Side-chain replacements in a minibinder against a BolA family regulator

The target is a bacterial BolA family transcriptional regulator.

Target sequence: MTMAATIEDKLTAALSPERLEVEDQSHQHAGHAGAREGGESHFAVIIVADIFQGMSRLARQRLVNETLQVELAGAIHALSIRAITPDEVR

Starting binder sequence: GPEPPLTPEQLRFLADLIALIGRKARETGYRPTPEEAREYIRAQAELIFVEEEDVRAFVRAFERLAAQQ

The two are predicted to dock like this:
């Protein structure tokens, strides 16, 4: 299973998002020491979920980081997560 | 004027990020250079703060903690 699929599965199971987009951005960071060949080192995530309602930006980041703590302690070099409520999208 | 102090919640988030760096080093053997760690902390701050002043305050708090080792 790819890292992107793992991220998607875990965030879906834990946060029940209305929308989830996971983009592998590893090629945009080619040339950095430690970057994995062709993928799986840098990810951008947009997650839209009702669970974020009433939560500060900081609280949302903590919740997402806790959900992905194994992955963040592992091979992911950088993860940029934008956590949004459905109201903030509309 | 002086830099605004971090709130207790912001300090806890910073502590969590520092703990993550340590956990990654233990589990994968990857220990970032000081510059790499600073860049990581700044990137996280940019996700939670709107104002650059707050981002810088968060990064400086990290630097102060790192200097106390």
């Amino acid at each position: 299973m790819t890292m992107a699929a793992t991220i998607e599965d875990k965030l879906t199971a834990a946060l029940s998002p209305e929308r989830l987009e996971v983009e592998d951005q590893s090629h945009q960071h080619a040339g950095h020491a430690g970057a994995r060949e062709g993928g799986e080192s840098h990810f951008a995530v947009i997650i839209v979920a009702d669970i974020f309602q009433g939560m500060s930006r900081l609280a949302r980041q903590r919740l997402v980081n806790e959900t992905l703590q194994v992955e963040l302690a592992g091979a992911i070099h950088a993860l940029s997560i934008r956590a949004i409520t459905p109201d903030e999208v509309r | 004027g002086p830099e605004p102090p971090l709130t207790p919640e912001q300090l806890r988030f910073l502590a969590d990020l520092i703990a993550l760096i340590g956990r990654k080093a233990r589990e994968t053997g990857y220990r970032p250079t000081p510059e790499e760690a600073r860049e990581y902390i700044r990137a996280q701050a940019e996700l939670i703060f709107v104002e650059e002043e707050d981002v810088r305050a968060f990064v400086r708090a990290f630097e102060r903690l790192a200097a106390q080792q």

All structures and effects described here come from computation, not from experiment.

The first round, R23L with F49V in the binder, is predicted to weaken binding. R23, in helix 1, originally rests against target A73, and loop residue F49 grazes target R57. The variant cannot be placed reliably on the target, leaving the cause unclear, and the starting design remains the running best.

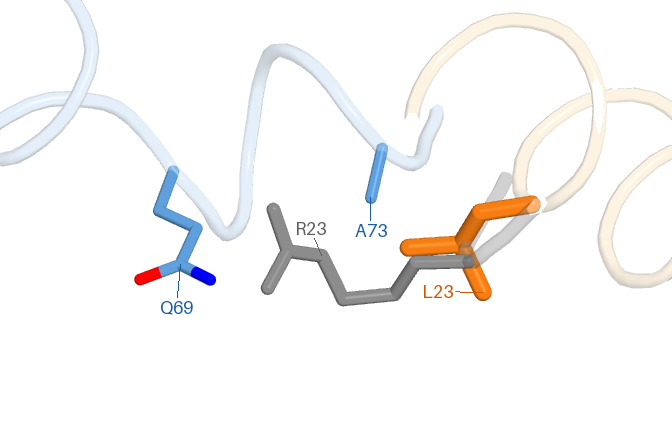
R23L near target Q69 and A73, with the old side chain gray, the new one orange and target residues blue. Here and below, any dashes link polar atoms that lie close in one sampled model; the text counts only contacts that most of the models share.

Replacing L47 and I48 in helix 2, as L47Y and I48Q, is predicted to weaken binding greatly. The L47 backbone hydrogen-bonds to target R57, while I48 lies against target R57, L58 and Q61. No dependable pose survives, perhaps because more polar side chains suit the hydrocarbon parts of this patch poorly.

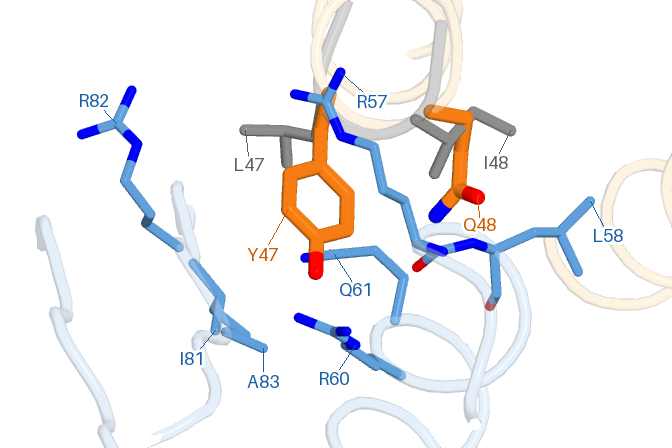
L47Y and I48Q laid onto the earlier pose, near target R57, L58 and Q61.

Weaker binding is also predicted for L14Y with D16E. L14 has no lasting contact, but D16 forms a salt bridge with target R62. Glutamate keeps the charge with a longer reach, which might disturb that pairing, though the new pose is too uncertain to tell.

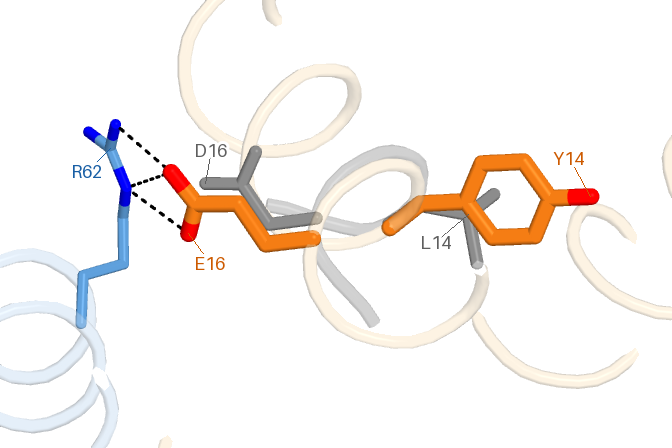
D16E and L14Y with target R62.

V55K, in helix 3, is predicted to strengthen binding and becomes the running best. Neither valine nor lysine touches the target steadily, and binder Q10 loses its contact with target L58, so the contacts do not explain the gain.

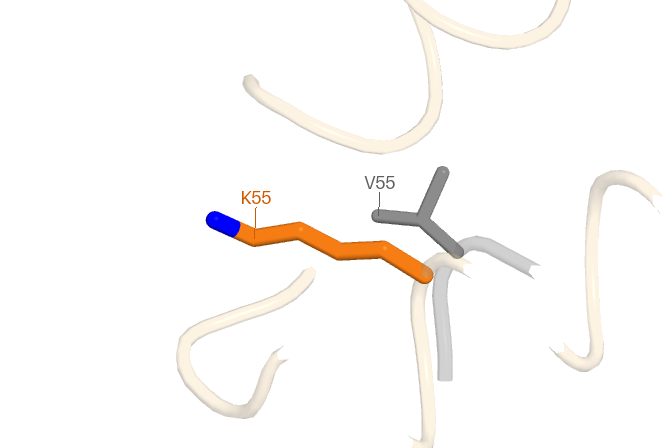
V55K, with no target residue close enough to draw.

The next round, I48W, is predicted to weaken binding sharply. Isoleucine sits against target L58 and Q61, whereas the tryptophan variant finds no convincing placement. In this arrangement there may be too little room for an indole ring.

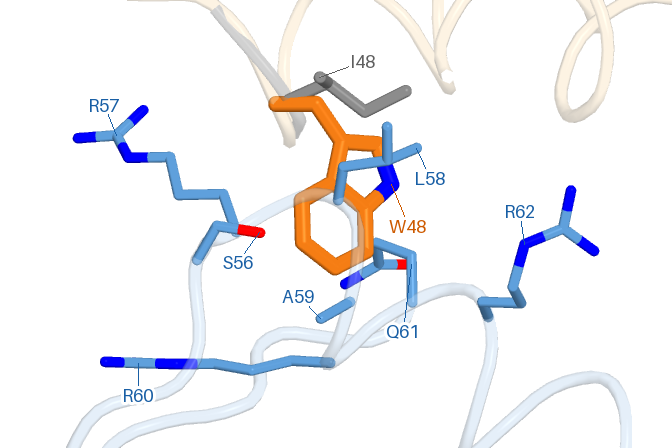
I48W laid onto the earlier pose, near target R57, L58 and Q61.

E9R with E46D leaves predicted binding much weaker. E9 only brushes target L58 and R62, and E46 brushes target R57, yet the variant has no reliable pose. Repulsion between the new arginine and the target's arginines is plausible, but cannot be separated from the shortening at position 46.

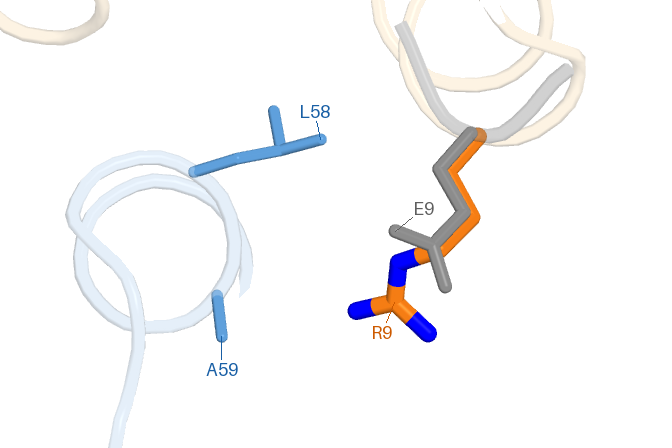
E9R with target L58 and A59.

The loop replacement V50W is predicted to weaken binding. Valine scarcely reaches target R57, while tryptophan settles against it. The closer contact does not account for the loss, and valine stays.

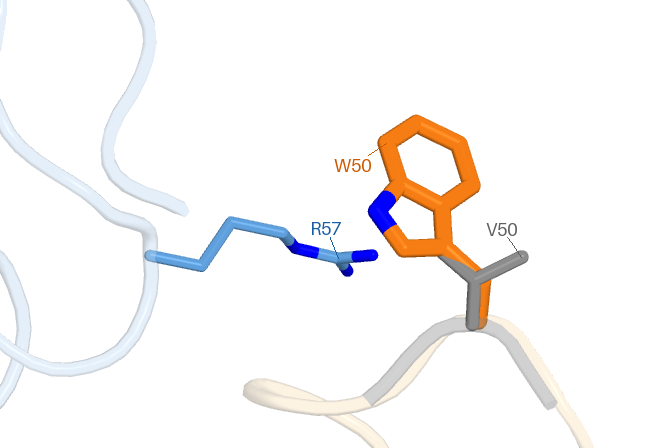
V50W with target R57.

Y30W with I48V leaves predicted binding about the same and is not adopted. Either aromatic residue at position 30 meets target H77, and valine keeps isoleucine's contacts with target L58 and Q61. Despite some adjustments elsewhere, these conservative replacements seem to do the same work as the originals.

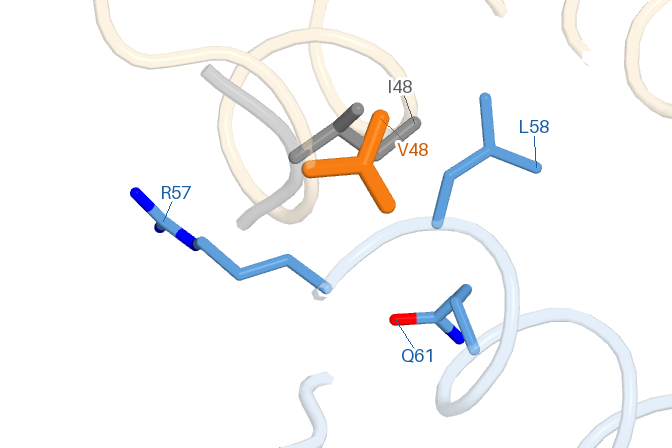
I48V with target R57, L58 and Q61.

Together, T28A and A43K are predicted to strengthen binding, and both are carried forward. Alanine gives up threonine's contact with target G74, and position 43 has no steady contact before or after. The binder shifts, however: Q10 and L14 meet target L58, L47 moves from target Q61 to H29, and L20 and Y30 leave target A73 and H77, respectively. The gain may come from this new seating, though neither replacement can be credited alone.

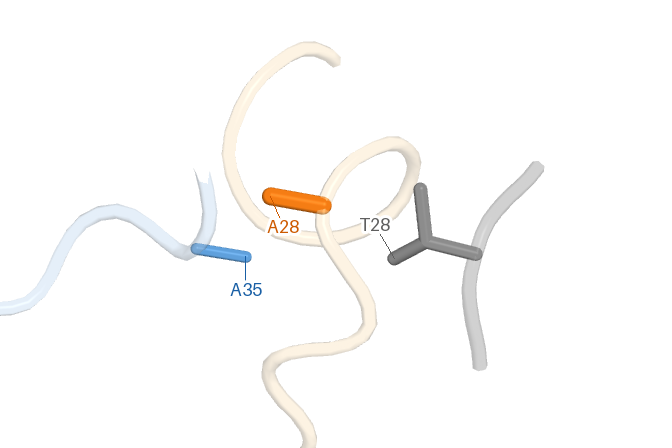
T28A near target A35, with the old binder laid onto the new pose.

A large weakening is predicted for E27A with V50P. Position 27 gains only a glancing contact with target A73, while position 50 leaves target R82 and just reaches R57. The binder shifts again, losing the Q10 and L14 contacts with target L58 and the K24 hydrogen bond to target G74. Proline's restricted backbone may reshape the loop.

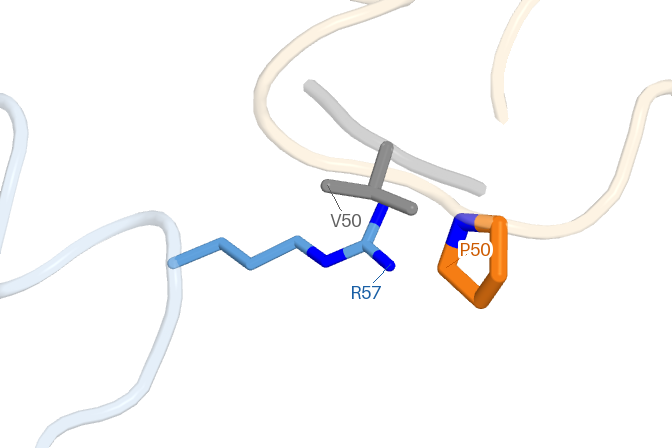
V50P near target R57, with the old binder laid onto the new pose.

I48W, now paired with R64Q, is predicted to strengthen binding, and both join the running best. Tryptophan retains the backbone hydrogen bond to target Q61 and adds packing against target L72, A78 and L79, a nonpolar surface well suited to a broad ring. Position 64 makes no steady contact in either form, although a contribution cannot be excluded. The contrast with the earlier I48W round suggests that the shifted pose has given the indole somewhere to fit.

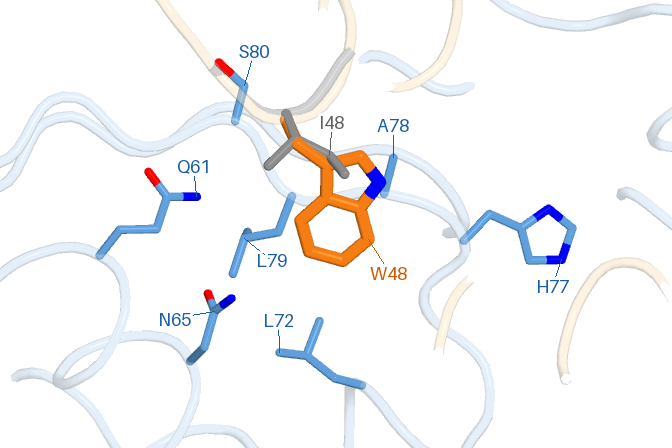
I48W with target Q61, L72, A78 and L79.

F13H with D54N is predicted to weaken binding severely. F13 lies across target Q61, R62 and N65, while D54 touches target R57 and L58 and forms a salt bridge with R57. Histidine is smaller and more polar than phenylalanine, and asparagine lacks aspartate's charge. Either change could explain why no trustworthy pose remains.

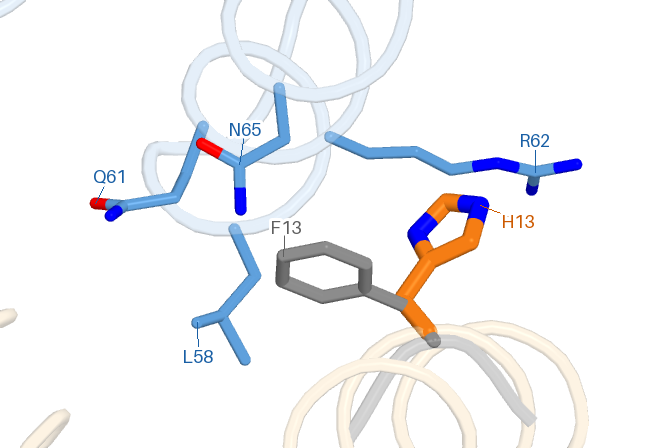
F13H laid onto the earlier pose, near target L58, Q61, R62 and N65.

D16G makes essentially no difference to predicted binding and is not kept. D16 no longer has its initial salt bridge with target R62, and glycine has no steady contact either, so there appears to be little to lose.

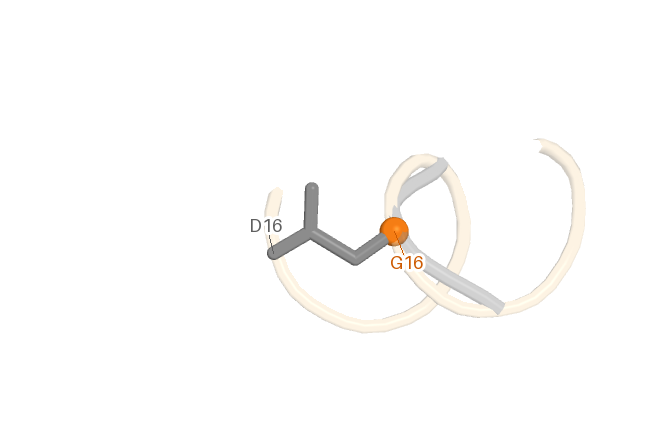
D16G, with no target residue close enough to draw.

Predicted binding is likewise little changed by L14Y alone, and leucine stays. Both side chains rest on target L58. Binder E9 gains contact with that residue as F49 and D54 lose it, and F13 leaves target N65, apparently a rearrangement without net benefit.

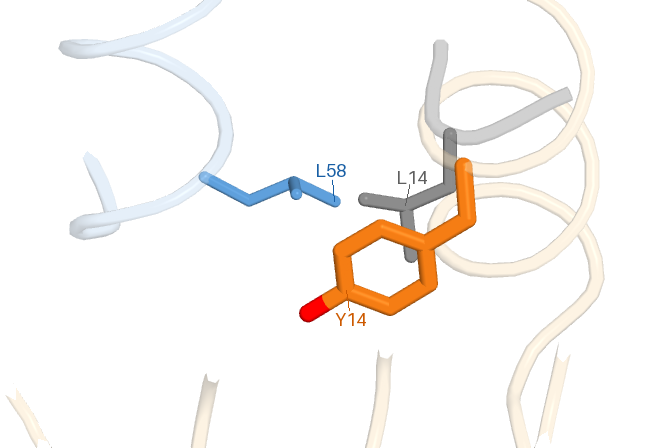
L14Y with target L58.

The round combining A19E and V50A is predicted to weaken binding greatly. Position 19 has no steady contact either way, but alanine at 50 loses valine's packing against target R82. The pose shifts, breaking the salt bridge from binder E51 to R82 and the hydrogen bond from W48 to target Q61. Valine may therefore help hold the loop in place.

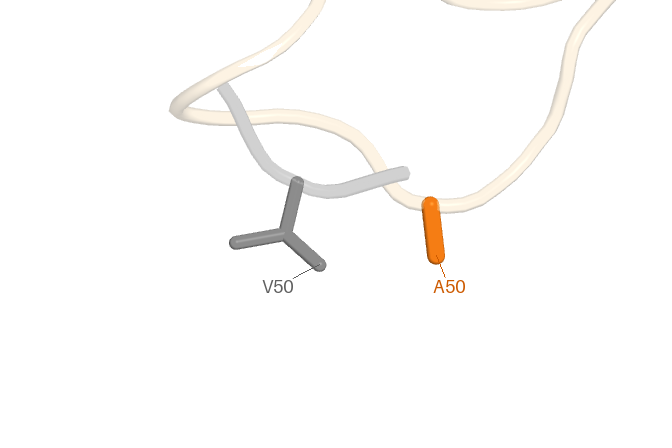
V50A, with the old binder laid onto the new pose and no target residue close enough to draw.

Much weaker binding is predicted for F13Y with D54F. Tyrosine keeps target R62, trades Q61 for L58 and hydrogen-bonds to N65. F54 lies against target R57, L58 and Q61 but cannot form aspartate's salt bridge. Binder E51 switches from target R82 to R57, and W48 loses its hydrogen bond to Q61. The new contacts seem not to repay the disrupted polar network.

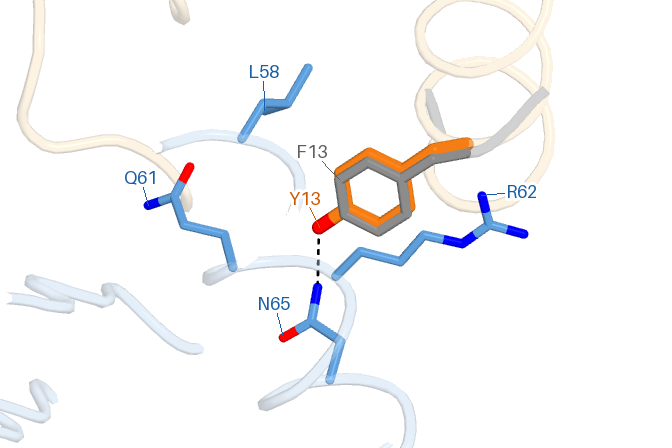
F13Y with target L58, Q61, R62 and N65.

A67E, near the end of helix 3, is predicted to be roughly neutral and is set aside. Neither residue engages the target steadily, and the loss of binder L47's contact with target H29 carries no evident cost.

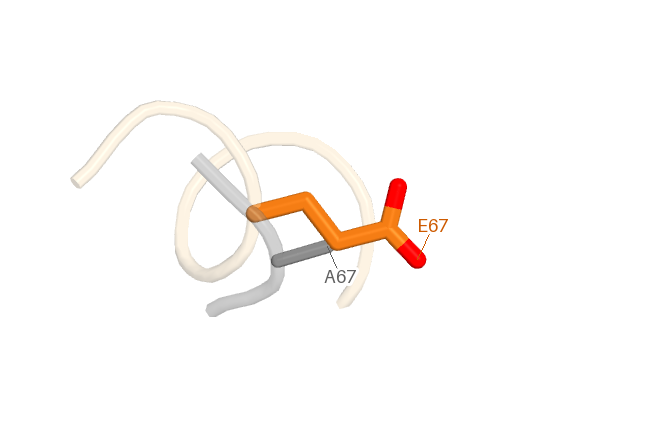
A67E, with no target residue close enough to draw.

With R12E and L47N, predicted binding again holds about level, so the running best stands. Glutamate turns a like-charge approach to target R62 into a salt bridge. Where leucine touches target H29, H42 and A78, asparagine keeps A78, hydrogen-bonds to H29 and pairs its backbone with that of S80. The cost of stripping water from polar groups may offset these new bonds.

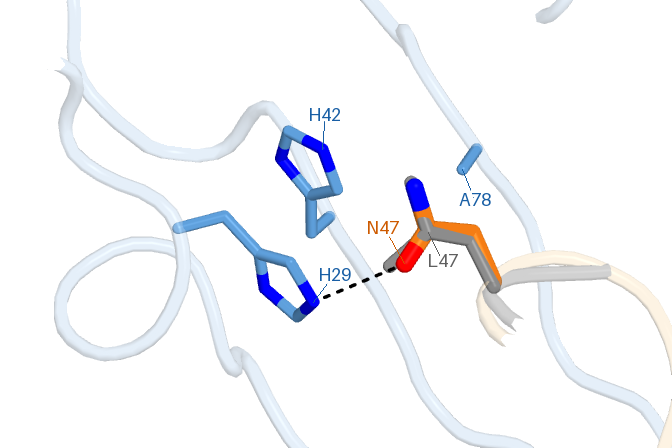
L47N with target H29, H42 and A78.

D54E alone is predicted to weaken binding sharply. Aspartate fits against target R57 and L58 and pairs with the arginine's charge, while the glutamate variant cannot be placed with confidence. Since the charge is unchanged, side-chain length probably matters here.

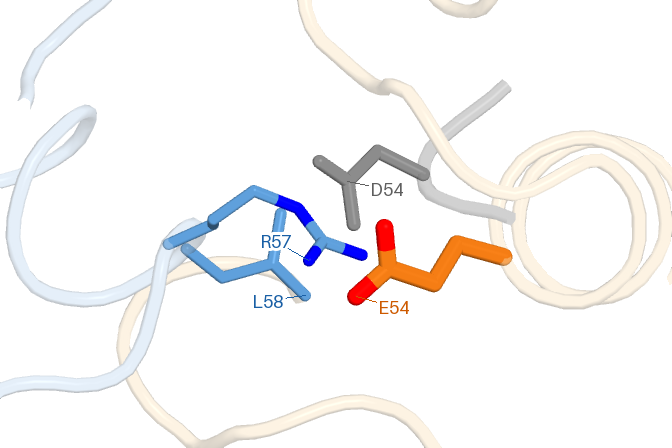
D54E laid onto the earlier pose, near target R57 and L58.

The best design overall carries T28A, A43K, I48W, V55K and R64Q. Its interface is modelled with confidence, and it is predicted to bind far more strongly than the starting design.

Final binder sequence: GPEPPLTPEQLRFLADLIALIGRKAREAGYRPTPEEAREYIRKQAELWFVEEEDKRAFVRAFEQLAAQQ

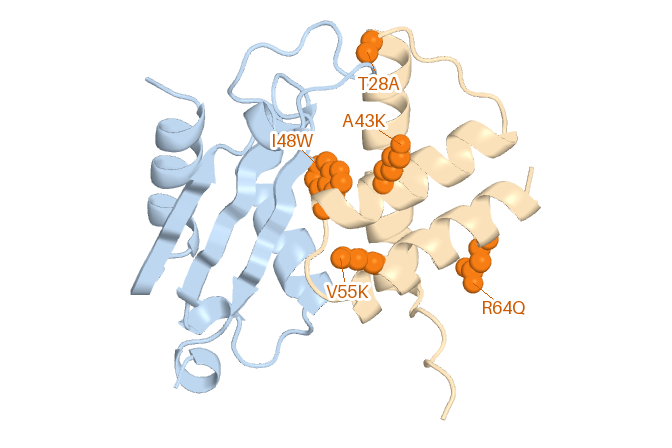
The final complex, with the target pale blue, the binder pale orange and side chains that differ from the start as orange spheres.

Against this target, the predictions favor nonpolar packing beside a cluster of acidic residues. In binder helix 1, they favor an aromatic F13 across target Q61, R62 and N65, leucine or tyrosine at 14 joining Q10 on target L58, and L20 on target L72. Binder K24 donates hydrogen bonds to the target backbone at L72, G74 and I76. In helix 2, L47 meets target H29, H42 and A78, with asparagine tolerated alongside R12E. W48 covers target L72, A78 and L79, but is favored only in the shifted pose, where it comes with R64Q.

Beyond helix 2, the preferred arrangement has F49 on target L58 and Q61, a compact valine at 50 on target R82, and salt bridges from E51 to R82 and from E53 and D54 to target R57. The predictions argue against lengthening D54 and, in the earlier pose, against tryptophan at 50. Less certainly, because the replacements come in pairs, they also discourage removing the charge at 54, histidine or tyrosine at 13, glutamine at 48, arginine at 9, and proline or alanine at 50.